The target is a DUF1266 domain-containing protein from Bacillota.

Target sequence: MSREELTKIIMDLFKTNKSVEAKLNLIFGGEDYGTTLLEKYKKRMYKIFNPSDIVRTGFSLEEAQRALSEFADICDSGRWYGDLALYFAECATDFTMCYGDINEKFYDVLGDAYHDAIVIAGKDEELYQLWKDRLEYILHEFSGFGWGMGDYITEEYYSLPWIEEE

Starting nanobody binder, numbered sequentially along its chain: EVQLQASGGGFVQPGGSLRLSCAASGSPISRYPVGWFRQAPGKEREFVSAIPIAIGARSYYADSVKGRFTISRDNSKNTVYLQMNSLRAEDTATYYCAPWKIVDGRAEFGYWGQGTQVTVSS

In silico complex, binder last:
Amino acid sequence: MSREELTKIIMDLFKTNKSVEAKLNLIFGGEDYGTTLLEKYKKRMYKIFNPSDIVRTGFSLEEAQRALSEFADICDSGRWYGDLALYFAECATDFTMCYGDINEKFYDVLGDAYHDAIVIAGKDEELYQLWKDRLEYILHEFSGFGWGMGDYITEEYYSLPWIEEE
Amino acid sequence: EVQLQASGGGFVQPGGSLRLSCAASGSPISRYPVGWFRQAPGKEREFVSAIPIAIGARSYYADSVKGRFTISRDNSKNTVYLQMNSLRAEDTATYYCAPWKIVDGRAEFGYWGQGTQVTVSS
Repeated sequence: MSREELTKIIMDLFKTNKSVEAKLNLIFGGEDYGTTLLEKYKKRMYKIFNPSDIVRTGFSLEEAQRALSEFADICDSGRWYGDLALYFAECATDFTMCYGDINEKFYDVLGDAYHDAIVIAGKDEELYQLWKDRLEYILHEFSGFGWGMGDYITEEYYSLPWIEEE
Repeated sequence: EVQLQASGGGFVQPGGSLRLSCAASGSPISRYPVGWFRQAPGKEREFVSAIPIAIGARSYYADSVKGRFTISRDNSKNTVYLQMNSLRAEDTATYYCAPWKIVDGRAEFGYWGQGTQVTVSS
């Protein structure tokens, strides 16, 4: 395959696929593009968890999961994905504080997002320090809340290598 | 399970005001989102207003009452209130309160119990 043929394929994919466009822009646009894209997905996530009239329109966990998976497909992993996953968990935590217990699937998904953020923070102490208050917020809000989720979040948080327990 | 009881209904002239109370027994009302419904004879039950658990969180209103009714929560008195202002004849109904929760992405209201009658008449 020639360089010209490969370039044409890439340009065609770029022009016809928003996720390919975003991924290539992230590769070449650096931190400024990543920050802008992250904020766009956080606003989308916020709107899904905070509809203007939840009684009339309801709430879709699937739409929130789709936003997260779309962003995961654009970002290979690391700080951008981890930040949005943590934000997902924060939004779901706030949602629980507003509306009470939801269901098992909701908390499995929340826990999975928290786990992803923990794994990423566990590899980078500076990210842990940046996210510390956010991680601890979720830990404190689930303290004494349902036996499975409180224990799970506590175990995840204290699995971090940066936590001193002597 | 929480038991909610609506009270405070009565007769009022158009343009008047009335405050309904939704009192909890058995459990703290602070643990439950609470909402109000109403039903006039021969009509379907109509959503009126809903308040989440969290203090300061956005409350919800049917378009027909928005701007005139205010839902509020006083956890120290274990009670949710519905302040009804600028009352109209069409507000005449039996008013019910119930806990609610999100089920399959939708707000669903629990047991309504007995309601309280509001009659708006000149």

All structures here are computed models, and all binding outcomes are predictions rather than measurements.

## Round 1: A54, A107 and G110

With A54->G in CDR2 and A107->V and G110->D in CDR3, the binder is predicted to bind much as before. V107 adds target I54 to alanine's contact with target V55, but G54 loses target C98, and binder P33 loses target Y99. Position 110 makes no lasting contact either way. Gains and losses may cancel, and the starting sequence remains the working design.

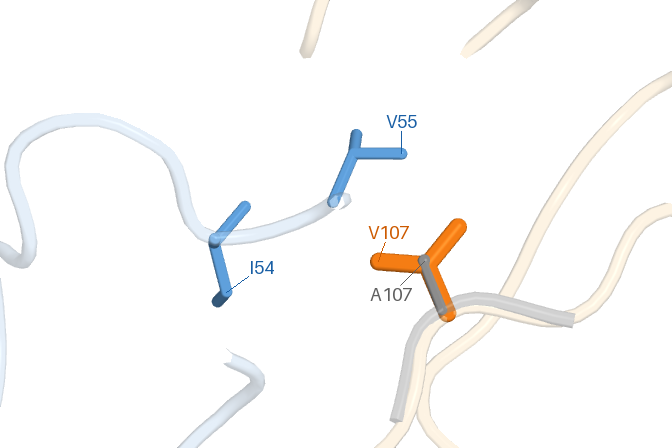
A107->V beside target I54 and V55, with the old side chain gray, the new one orange and target residues blue. Here and below, any dashes link polar atoms that lie close in one sampled model; the discussion ignores those that don't recur across predictions.

## Round 2: R58

Predicted affinity improves after R58->K in CDR2. Arginine hydrogen-bonds to the target backbone at P51 and S52. Lysine keeps only the S52 bond but also rests against that residue, so its slimmer tip may fit this loop better. K58 joins the working design.

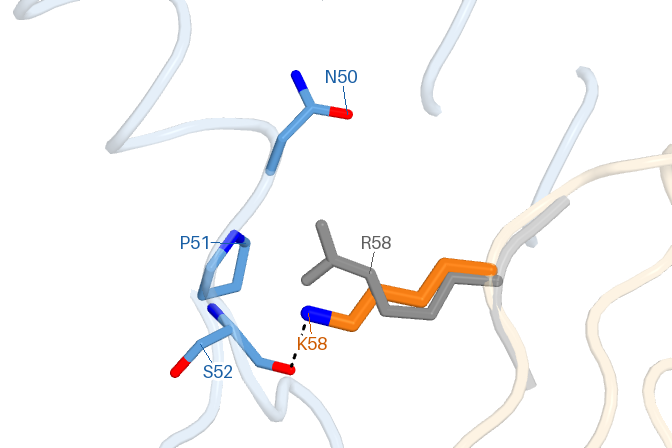
R58->K beside target N50, P51 and S52.

## Round 3: A54

The A54->Q variant keeps about the same predicted affinity. Glutamine preserves alanine's contact with target C98 and extends to M97, without evident benefit. The working design keeps A54.

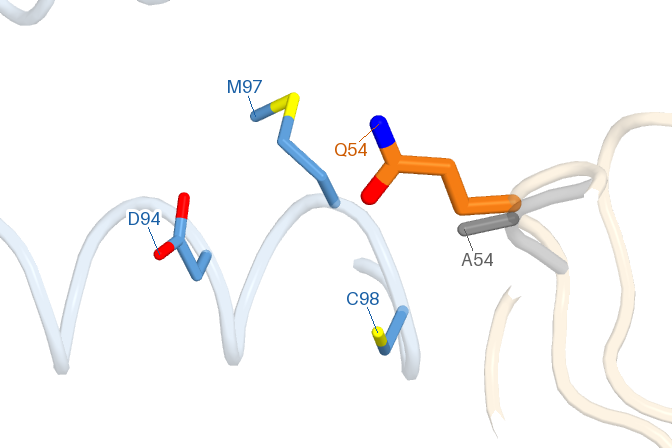
A54->Q beside target D94, M97 and C98.

## Round 4: P33, I53 and F109

Under P33->H, I53->F and F109->R, one in each CDR, binding is expected to be strongly disfavoured. In the working design, P33 meets target Y99, I53 meets target C98 and Y99, and F109 meets target V55. The variant cannot be placed reliably on the target. Crowding or a charge in a nonpolar site could be responsible, and none of the changes is kept.

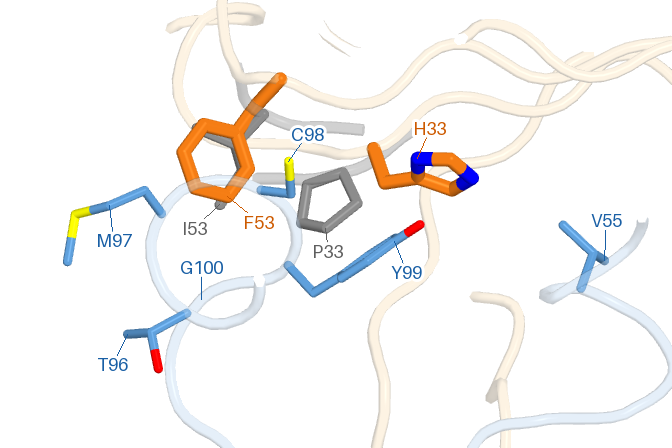
I53->F and P33->H near target V55, C98 and Y99.

## Round 5: I53

With I53->R, the binder is expected to bind about as avidly as before. The backbone hydrogen bond with target C98 survives. Arginine trades packing against target Y99 for G100 and bonds to the target backbone at T96 and M97, while binder K58 loses its packing against target S52. The exchange appears even, and I53 stays.

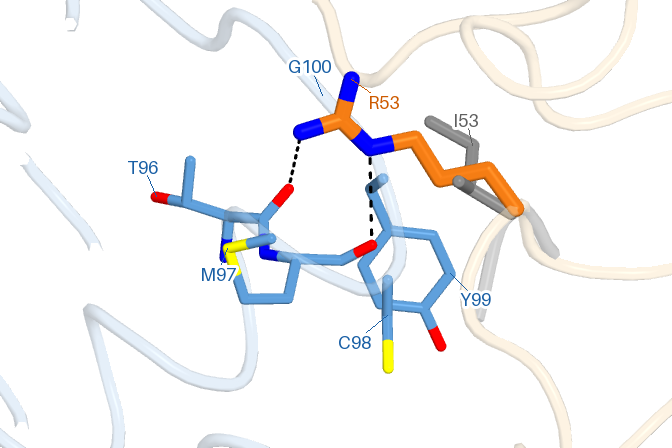
I53->R beside target T96 through G100.

## Round 6: I53 and A107

Predicted affinity falls sharply after I53->A and A107->V. Alanine retains the backbone bond with target C98 but gives up packing against C98 and Y99. V107 again reaches target I54 as well as V55. Since valine was tolerated in round 1 and a long arginine in round 5, shortening residue 53 is the likelier cause. Both changes are set aside.

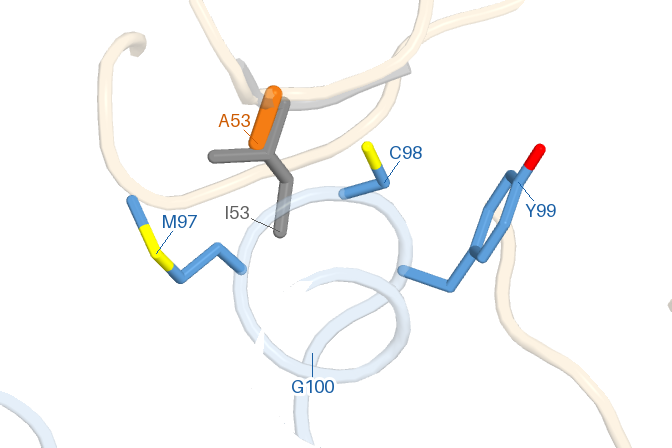
I53->A beside target M97 through G100.

## Round 7: A54 and W100

The variant with A54->I and, in CDR3, W100->Y loses predicted affinity. Binder residue 54 shifts from target C98 to M97. Tryptophan spans target I54, V55 and Y99, whereas tyrosine reaches only Y99, and binder Y60 also loses target V55. Thinner cover of this hydrophobic patch may explain the decline. Neither change is kept.

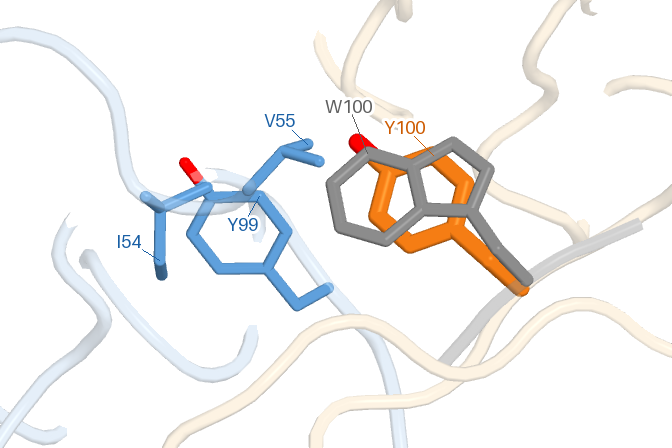
W100->Y beside target I54, V55 and Y99.

## Round 8: R106

Under R106->L in CDR3, the modelled interaction is essentially unaffected. Arginine only grazes target R56, T57 and G58, and leucine brushes T57 and G58, suggesting that this side chain contributes little. The working design keeps R106.

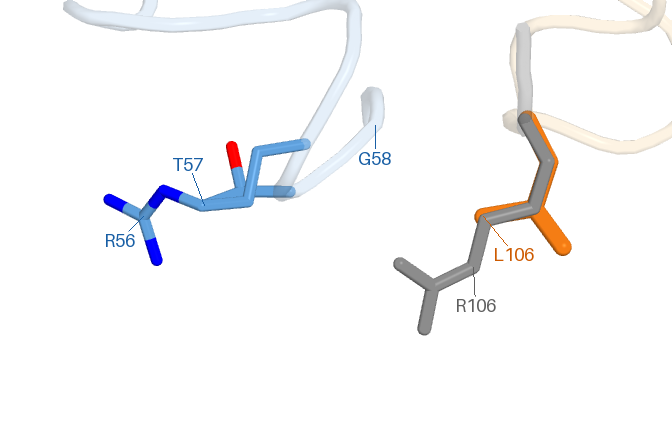
R106->L beside target R56, T57 and G58.

## Round 9: F109

With F109->G, the binder is predicted to bind far less avidly. The ring that lies against target V55 is gone, and no dependable binding arrangement emerges. Glycine also frees the backbone, so the loss may reflect a loosened CDR3 as well as the missing contact. F109 stays.

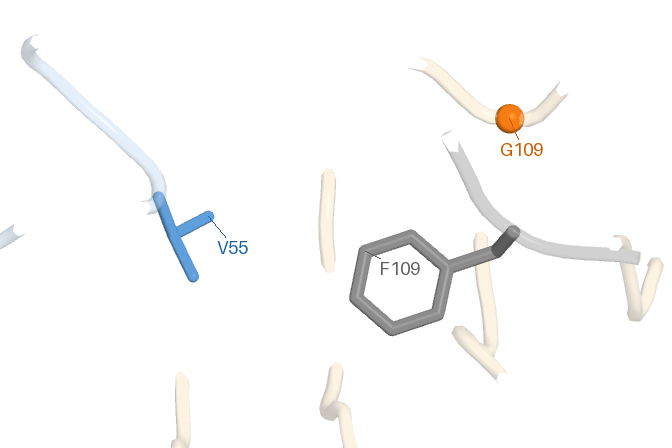
F109->G beside target V55.

## Round 10: P33 and G105

Computed affinity rises after P33->N in CDR1 and G105->D in CDR3. Asparagine keeps proline's packing against target Y99 and adds a hydrogen bond to its backbone, something proline cannot donate. Aspartate keeps glycine's backbone bond with target F59 and now packs there too. Binder A54 gains a backbone bond with target C98, although binder I53 stops packing against that residue. Either change could supply the benefit, and both enter the working design.

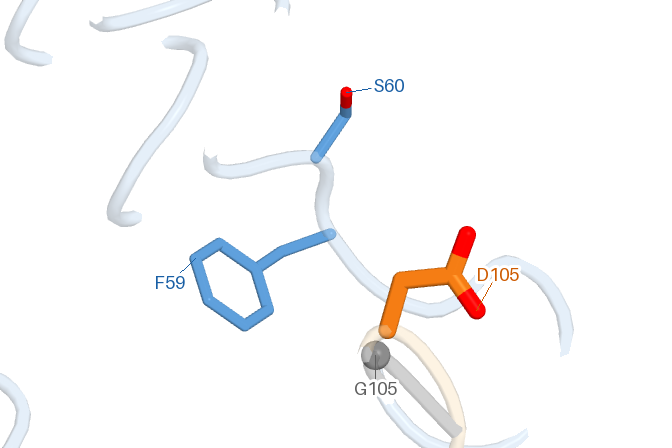
G105->D beside target F59 and S60.

## Round 11: A54, D105 and F109

The variant with A54->W, D105->V and F109->M loses much of its predicted affinity. The replaced residues contact target C98, F59 and V55 respectively, and the new complex is too uncertain to interpret. Round 9 casts suspicion on the loss of F109, though the bulky tryptophan or branched valine could also interfere. The working design stands.

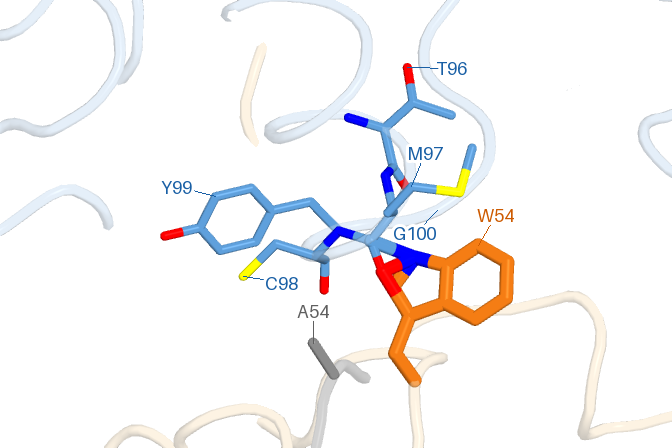
A54->W beside target T96 through G100.

## Round 12: W100 and I102

Under W100->V and I102->A in CDR3, binding is predicted to be heavily disfavoured. In the working design, W100 covers target V55 and Y99, while binder I102 nestles among the target's I54, F59, F95, Y99 and its own I102. The variant finds no reliable placement, plausibly because the smaller side chains leave this hydrophobic site unfilled. Both changes are dropped.

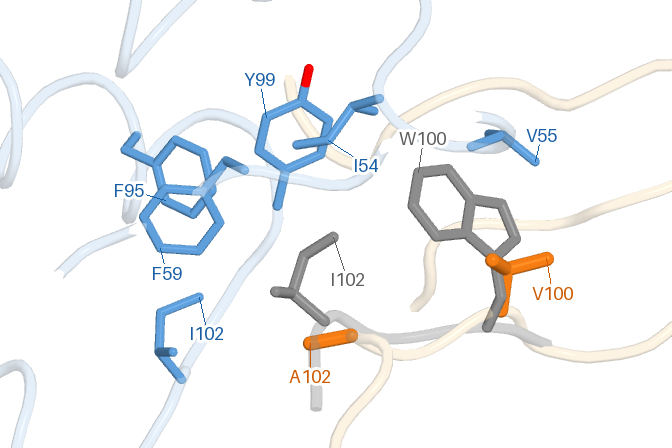
I102->A and W100->V laid onto the earlier design's pose, near target I54, V55, F59, F95 and Y99.

## Round 13: P52, I53 and K58

With P52->L, I53->Y and K58->L in CDR2, the binder is expected to bind much more weakly. P52 and I53 normally sit against target C98 and Y99, and K58 bonds to the backbone of target S52. Leucine cannot replace that side-chain bond, and larger residues may distort the loop, but without a trustworthy complex the cause stays open. None is kept.

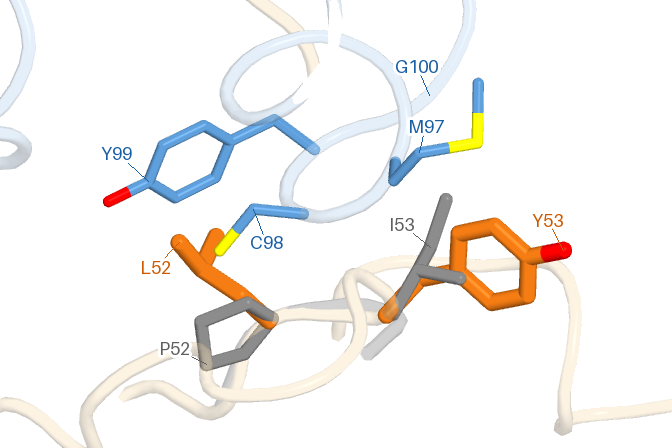
I53->Y and P52->L laid onto the earlier design's pose, near target M97 through G100.

## Round 14: A54, R106 and A107

Predicted affinity improves after A54->Q, R106->Q and A107->V. Q54 adds target M97 while holding C98, and V107 adds target I54 while holding V55. Q106 gives up arginine's bond to the backbone of target T57, and binder W100 loses target V55. Broader packing may outweigh these losses, although Q54 and V107 appeared earlier in variants that gained nothing, so no single change can be credited. All three join the working design.

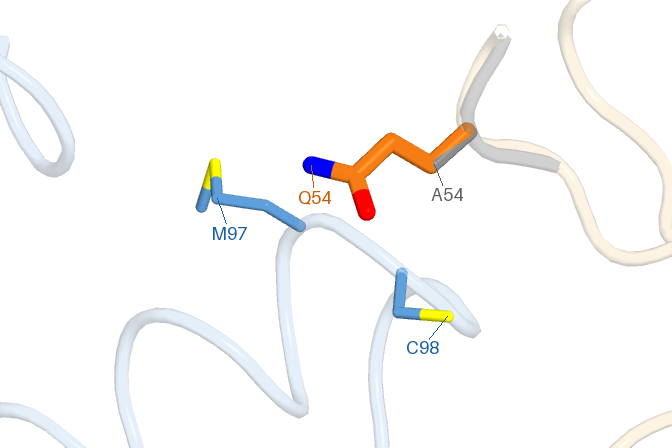
A54->Q beside target M97 and C98.

## Round 15: N33 and D105

The variant with N33->G and D105->Y suffers a large loss of predicted affinity. Glycine abandons both the packing and the hydrogen bond with target Y99. Tyrosine keeps the backbone bond with target F59 and reaches target I102 and N103, but loses aspartate's bond to the backbone of target L61. Binder Q54 also loses its bond with target C98. The new contacts apparently cannot replace these anchors, and neither change is kept.

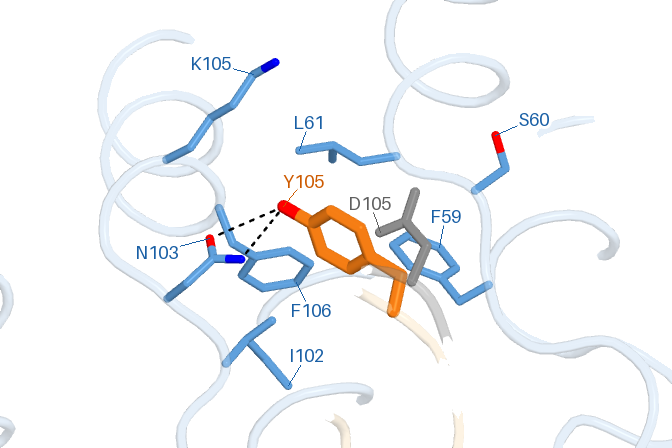
D105->Y beside target F59, L61, I102 and N103.

## Round 16: A57

Under A57->F in CDR2, the modelled interaction is disfavoured. Alanine only skims target C98, whereas phenylalanine presses against it. Binder K58 gains a bond to the backbone of target P51, but binder Q54 loses target M97. The ring may unsettle CDR2, though the contacts alone do not explain the loss. A57 stays.

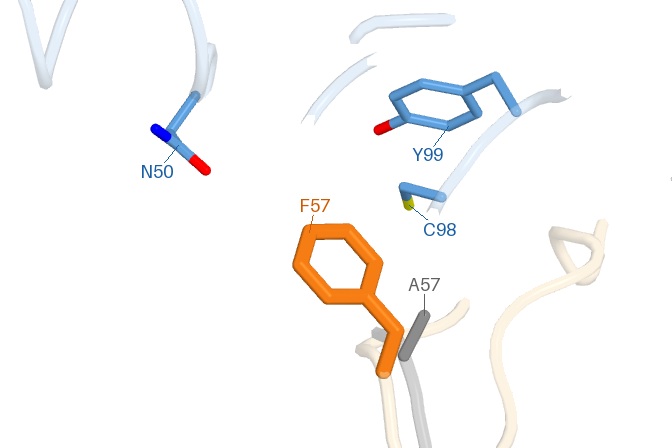
A57->F beside target N50, C98 and Y99.

## The resulting design

The best design carries P33->N, A54->Q, R58->K, G105->D, R106->Q and A107->V. It is predicted to bind far better than the starting nanobody, through a confidently modelled interface.

Final sequence: EVQLQASGGGFVQPGGSLRLSCAASGSPISRYNVGWFRQAPGKEREFVSAIPIQIGAKSYYADSVKGRFTISRDNSKNTVYLQMNSLRAEDTATYYCAPWKIVDDQVEFGYWGQGTQVTVSS

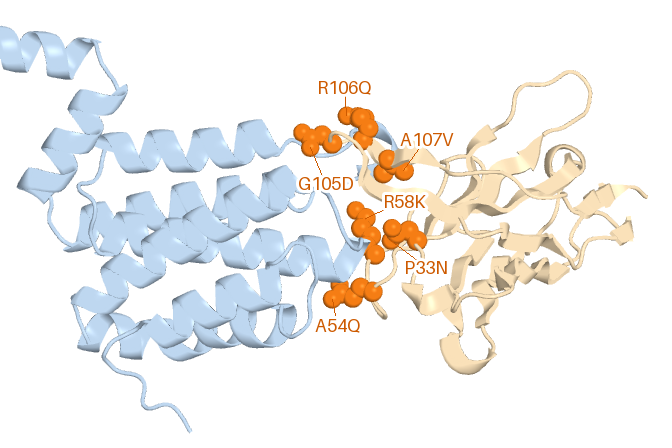
The final complex, with the target pale blue, the binder pale orange and side chains that differ from the start as orange spheres.

## What the target asks of a binder

The predictions favour hydrophobic cover over target I54, V55, F95 and Y99. The binder supplies it with aromatic side chains at framework F47 and Y60 and at W100, and with branched aliphatic ones at I102 and V107. Binder P52 fits against target C98 and Y99, and binder Y60 also hydrogen-bonds to Y99.

Around this core, they favour hydrogen bonds to the target backbone: binder N33 to target Y99, K58 to S52, D105 to F59 and L61, and the main chain of I53 and Q54 to C98. Binder position 53 seems to need a substantial side chain, with isoleucine and arginine both serving, while position 106 tolerates varied chemistry.

The predictions argue against stripping the ring from binder F109 or adding one at A57. Less certainly, because the changes came in groups, they disfavour shrinking binder N33, I53, W100 or I102, and placing aromatic side chains at 53, 54 or 105.